# Nanobody variants against a PepSY domain-containing protein

The target is a PepSY domain-containing protein from Chloroflexota. The site comprises a strand, its flanking loops and a nearby helical surface.

Target sequence: MSDEIKTAEKATVIAHSFIKKYRSFARPVKAIREDDAWLVDIDVGPLAAKIAKVKIDAKTGDILEYTIPA

Starting nanobody (VHH): EVQLVESGGGVVQPGGSLRLSCAASGFTLSSYDMYWYRQAAGIERELIASIIFKGILVYADSVKGRFTISRDNSENTMYLQMNSLRAEDTGLYYCVKGDGDDPFEPDPNAVWGQGTLVTVSS

This is the structural model for those sequences.
């Protein structure tokens, strides 16, 4: 049984840990709960802000989607 | 032998929709990172969407909310549903099989299909 992700802090740790596998610079910006998901913004700069977005299933903690910054 | 065959491209008007297919043979599609790339004339190929690991979806910001990547494991086929098409979406769309686990860049040994052409014009 998956444990629900109840806090922005826990969602941020999940997203940050994922991004750090692929990016040397990753700075969390914010996390917002929307329905059954957490939406976490991570700045993957480092020179200029580039905001990656990570969608996490709040019920399972699984990463569902990642949006590549522009 | 690994093969990727794209289909579903065509000519549509702005605001229209297309569904691209990538039929895979010679490997189990769900076991690999899979990508859609596009190339407009005079421009480097760009990553549009991918499915990594066992289902994480990745989208370029320019197509997020308009394009949906998916797969049907029983048909060993990947899809790209493209809605709200714009002139800027015109290009040759490639299906790509990775051989690593990087969600943002296929490795040098990646296998590319021949591509399917999408033209968005009024």
């Amino acid at each position: 049984m998956s444990d629900e992700i109840k806090t922005a802090e826990k969602a941020t740790v999940i997203a940050h840990s994922f991004i750090k596998k692929y990016r040397s610079f990753a700075r969390p910006v914010k996390a917002i709960r929307e329905d059954d998901a957490w939406l976490v913004d991570i700045d993957v700069g480092p020179l200029a802000a580039k905001i990656a977005k990570v969608k996490i299933d709040a019920k399972t903690g699984d990463i569902l989607e990642y949006t590549i910054p522009a | 032998e690994v093969q990727l065959v794209e289909s579903g491209g065509g000519v549509v008007q702005p605001g229209g929709s297309l569904r691209l297919s990538c039929a895979a043979s010679g490997f189990t599609l769900s076991s690999y990172d899979m990508y859609w790339y596009r190339q407009a004339a005079g421009i480097e190929r760009e990553l549009i969407a991918s499915i990594i690991f066992k289902g994480i979806l990745v989208y370029a910001d320019s197509v997020k909310g308009r394009f949906t990547i998916s797969r049907d494991n029983s048909e060993n086929t990947m899809y790209l549903q493209m809605n709200s098409l714009r002139a800027e979406d015109t290009g040759l769309y490639y299906c790509v099989k990775g051989d690593g686990d990087d969600p943002f860049e296929p490795d040098p040994n990646a296998v590319w299909g021949q591509g399917t052409l999408v033209t968005v014009s009024s």

All structures are predicted, and every ranking reflects a computational assessment of them, with nothing measured. Residues are numbered sequentially along each chain, without an antibody numbering scheme.

In the starting model, binder L57 and Y59 in CDR2, with framework D61, form backbone hydrogen bonds along the target strand from L64 to I68. Binder CDR3 meets the helical surface at target Y22. Each step is compared with the template, the best design up to that point.

## The CDR2 backbone pairing

Y59G, in CDR2, ranks far lower than the template. The tyrosine pairs its backbone with target Y66 and I68, whereas the glycine variant has no reliable pose. Glycine can form the same bonds, so lost side-chain support or added flexibility may be responsible.

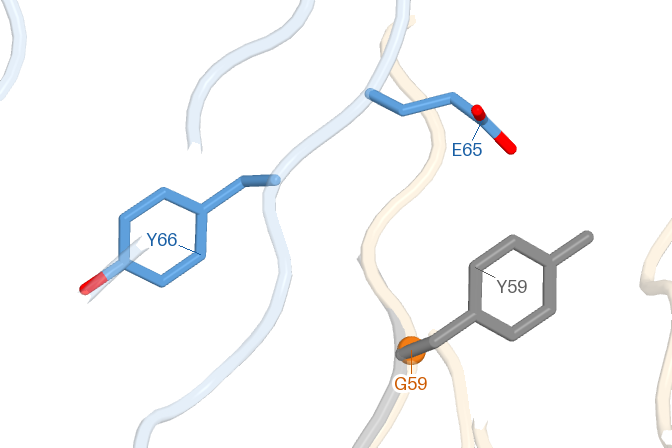
Y59G laid onto the template's pose, with the old side chain in gray, the new residue in orange and target E65 and Y66 in blue. Each close-up shows one of several predicted models, with close polar atoms joined by dashes; the text counts only contacts that most of the models share.

L57S also ranks far lower. Leucine bonds through its backbone to target L64 and Y66 and rests against E65. With a small, polar serine the binder cannot be placed confidently, which suggests that the side chain helps sustain the pairing.

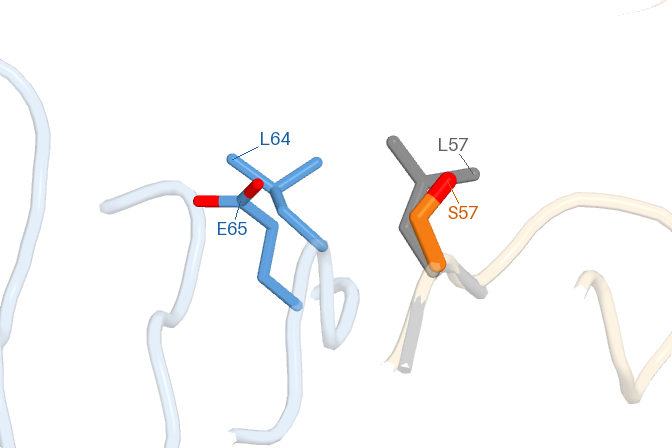
L57S overlaid on the template's pose, beside target L64 and E65.

## CDR3 and CDR2 across the helix and strand

In CDR3, P103A ranks lower. Proline lies against target Y22, but alanine makes no lasting contact. The hydrogen bond to Y22 passes from binder D101 to D102, and binder F104 gains contact with target F18. The loop appears to rearrange without making up for the missing ring.

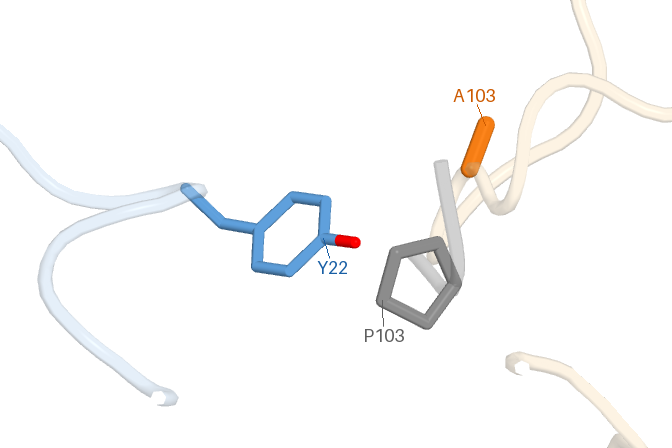
P103A beside target Y22.

The neighbouring replacement F104W ranks far lower. Phenylalanine sits against target Y22 and Y66, and no dependable pose emerges with tryptophan. Its larger double ring may not fit among these aromatic side chains.

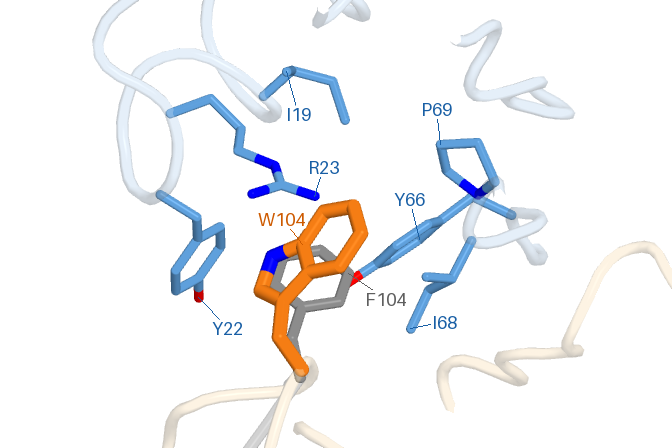
F104W among target I19, Y22, R23, Y66, I68 and P69.

Back in CDR2, L57A ranks far below the template. The leucine's backbone pairing and contact with target E65 give way to an uncertain placement. Since alanine is nonpolar, polarity alone is unlikely to explain the serine result; both replacements remove much of leucine's bulk.

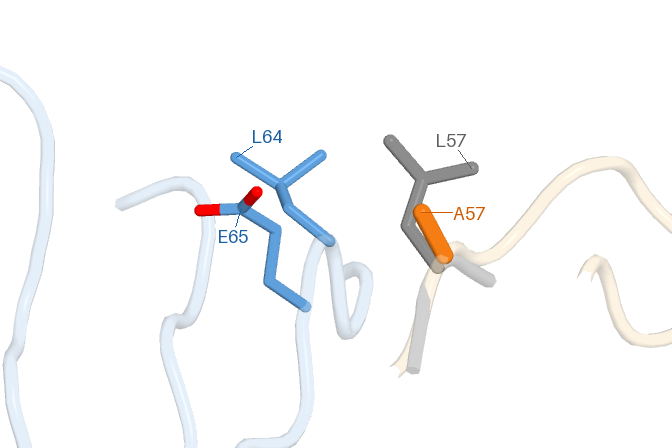
L57A laid onto the template's pose, with target L64 and E65.

With P103Y in CDR3, the design ranks far lower. Proline's contact with target Y22 is not exchanged for any credible aromatic stacking, as the pose becomes unreliable. Taken with alanine, this suggests that the loop benefits from proline's compact ring and restricted backbone.

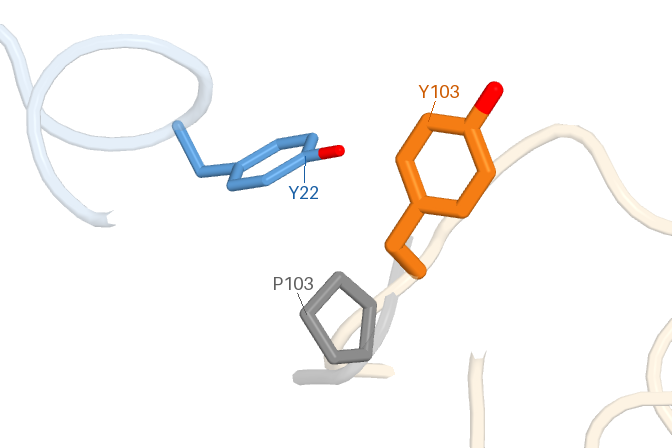
P103Y next to target Y22.

The CDR2 replacement Y59M ranks lower. The complex is too uncertain to show whether the backbone bonds to target Y66 and I68 survive. Methionine costs less than glycine, so a long side chain may supply part of the support that tyrosine gives.

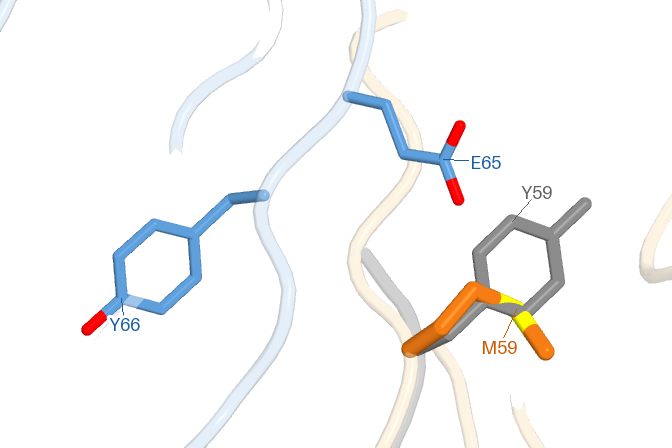
Y59M with target E65 and Y66.

V58I, one position earlier, ranks higher and becomes the template. Like valine, isoleucine contacts target Y66 and I68, while binder D101 loses its hydrogen bond to target Y22. Isoleucine keeps the branching that suits a strand, and its extra carbon probably fills this hydrophobic patch more fully.

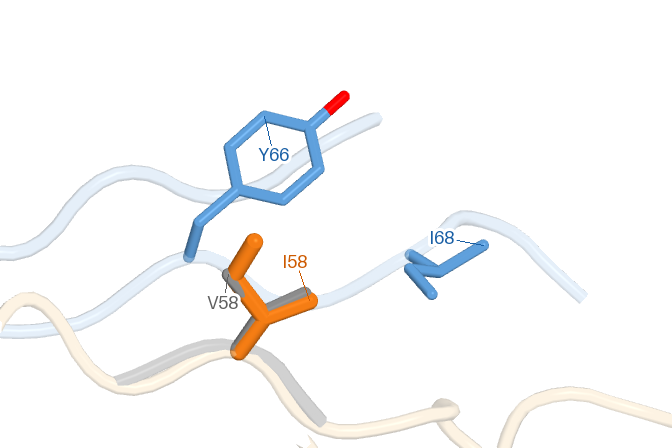
V58I against target Y66 and I68.

On this template, L57F ranks far lower. Leucine pairs with target L64 and Y66 and touches E65, but phenylalanine yields no trustworthy pose. With smaller and larger residues both disfavoured, the position seems to depend on leucine's particular size and shape.

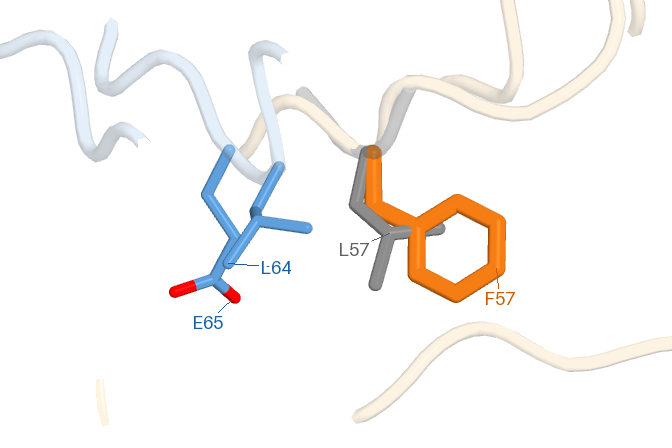
L57F superimposed on the template's pose, near target L64 and E65.

## The CDR2 periphery

F53P ranks higher and is carried forward with V58I. Neither residue touches the target consistently, although binder F104 gains contact with target I68. Proline may restrain CDR2 in a way that helps seat the binder, an effect that would be indirect.

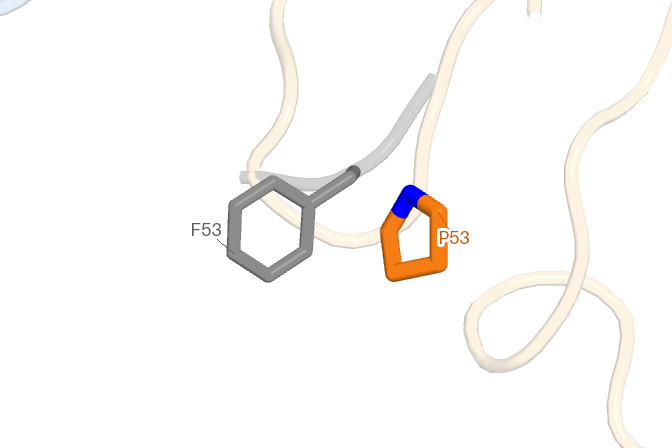
F53P, with no target residue close enough to be drawn.

The adjacent I52T ranks higher again and joins the template. A smaller, polar side chain replaces a hydrophobic one, and neither has a steady partner on the target. The contacts do not explain the gain.

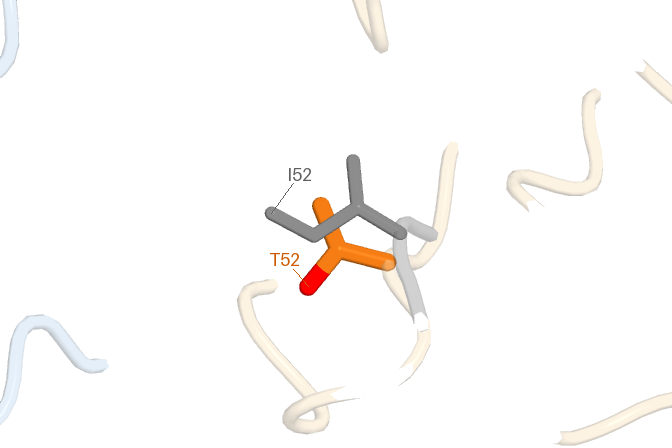
I52T, with no target residue within drawing range.

## CDR3 and the strand contacts

In CDR3, D102F ranks lower. In the current template the aspartate lies against target Y22, and phenylalanine does the same. The ring adds no new partner, and a small, charged residue may suit this part of the loop better.

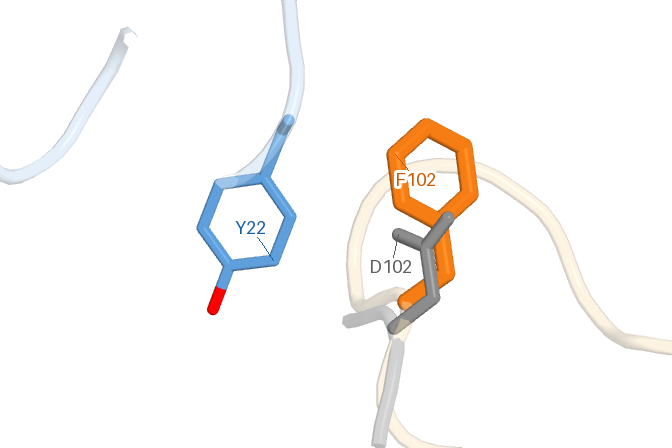
D102F beside target Y22.

F104Y ranks far lower. By this step the phenylalanine contacts target F18, Y22, Y66 and I68, bridging helix and strand, whereas the tyrosine variant has no convincing pose. Only a hydroxyl is added, which may lack room or a hydrogen-bond partner in this largely hydrophobic cluster.

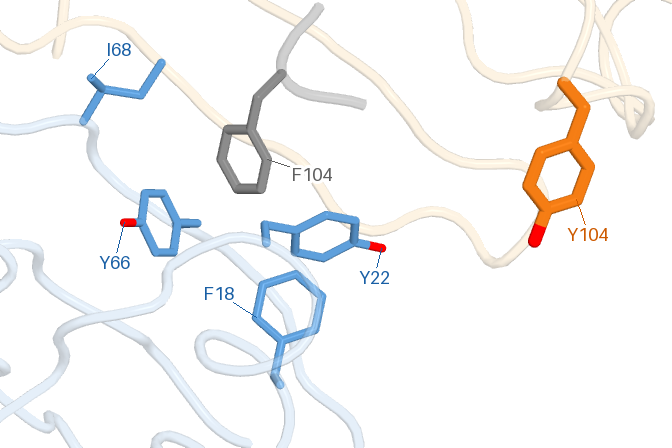
F104Y laid onto the template's pose, among target F18, Y22, Y66 and I68.

D99S, earlier in CDR3, ranks about level with the template and is not carried forward. Neither aspartate nor serine holds a contact with the target, so the charge here appears to matter little.

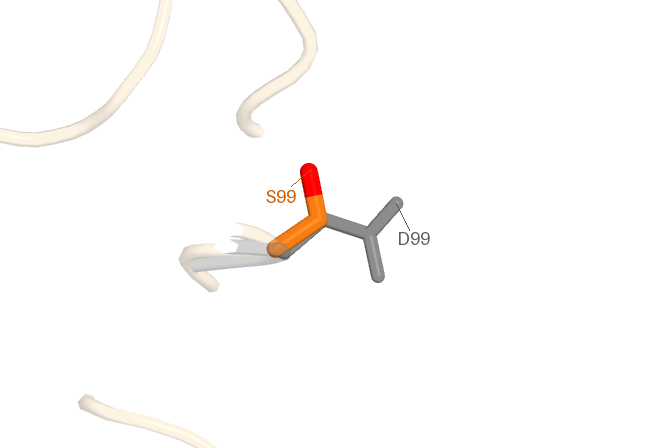
D99S, with no target residue near enough to show.

In CDR2, Y59R ranks lower. Arginine keeps the backbone bonds to target Y66 and I68 and adds a salt bridge to E65, while binder D61 gains contact with target T67. However, binder K64 loses its own bridge to E65, so one ion pair merely replaces another. As with glycine and methionine, the loss of the aromatic ring may account for the decline.

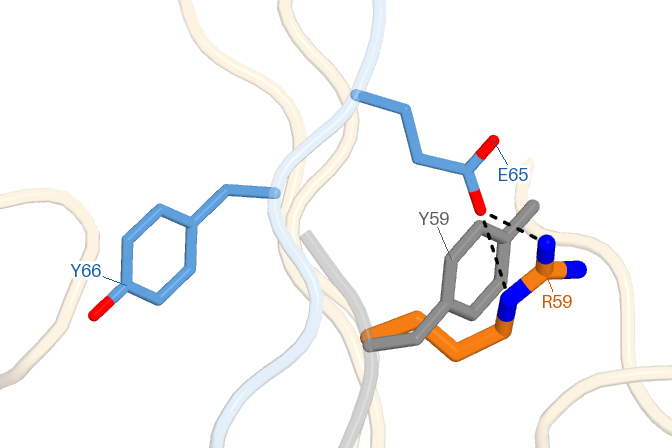
Y59R alongside target E65 and Y66.

The CDR3 replacement D102W ranks far lower. Tryptophan touches target Y22 as aspartate does, but the template's contacts between binder I56 and target F18, and between binder F104 and target I68, disappear. The penalty exceeds that of phenylalanine, consistent with increasing bulk disturbing the surrounding fit.

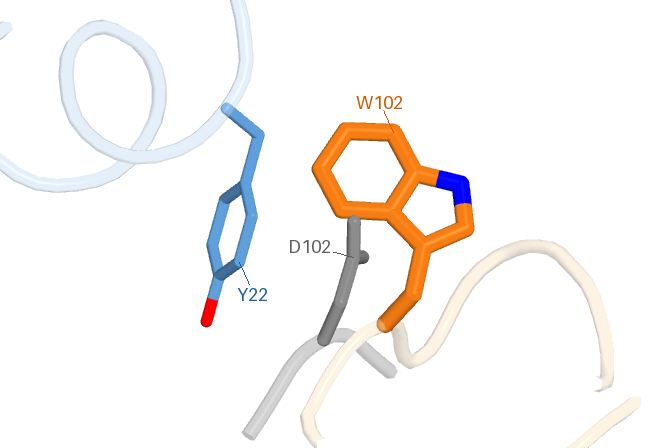
D102W next to target Y22.

With F104N, the design ranks far lower. Phenylalanine's contacts with target F18, Y22, Y66 and I68 give way to an unresolved pose. Small, polar asparagine is probably a poor match for this cluster, and together with tryptophan and tyrosine it points to a narrow preference for phenylalanine.

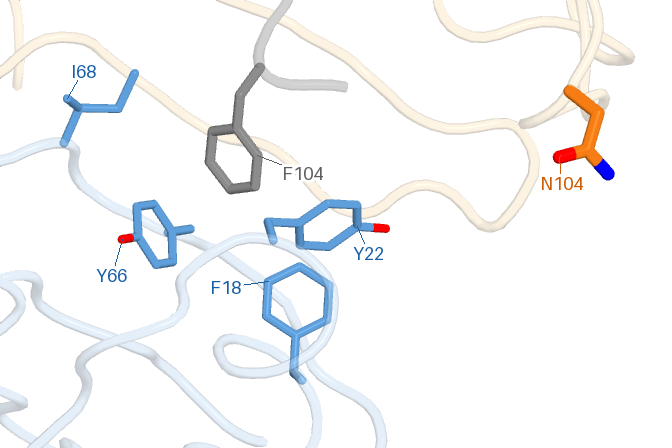
F104N overlaid on the template's pose, with target F18, Y22, Y66 and I68.

## The whole interface

The best design overall carries I52T/F53P/V58I. It ranks far higher than the starting nanobody, and its interface is predicted with confidence.

Final sequence: EVQLVESGGGVVQPGGSLRLSCAASGFTLSSYDMYWYRQAAGIERELIASITPKGILIYADSVKGRFTISRDNSENTMYLQMNSLRAEDTGLYYCVKGDGDDPFEPDPNAVWGQGTLVTVSS

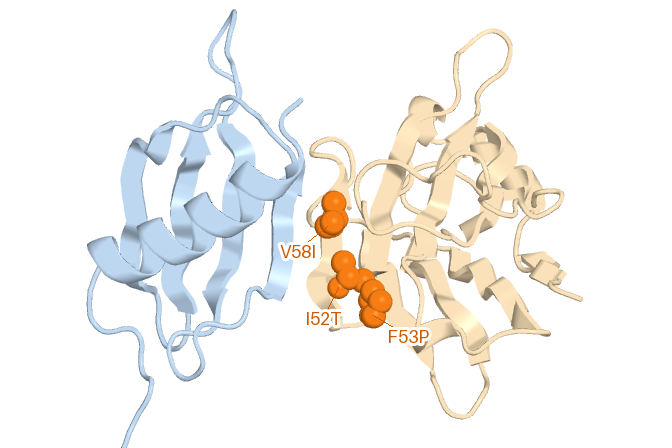
The final complex, with the target in pale blue, the binder in pale orange and the side chains of I52T/F53P/V58I as orange spheres.

The predictions favour a binder that pairs its backbone with the target strand through positions 57, 59 and 61. Side chains matter even where the bonds come from the backbone: leucine is preferred at 57 and tyrosine at 59, with isoleucine between them covering target Y66 and I68. Binder L47, I56 and the salt-bridging K64 add supporting contacts, although no step varies them. Away from direct contact, threonine at 52 and proline at 53 are favoured.

In CDR3, predicted binding is best with phenylalanine at 104, joining the target's helix and strand, and with aspartate at 102 and proline at 103 beside target Y22. The predictions argue against shrinking or enlarging binder L57, giving up the rings of Y59 or P103, placing bulky aromatics at 102, and making F104 larger or more polar.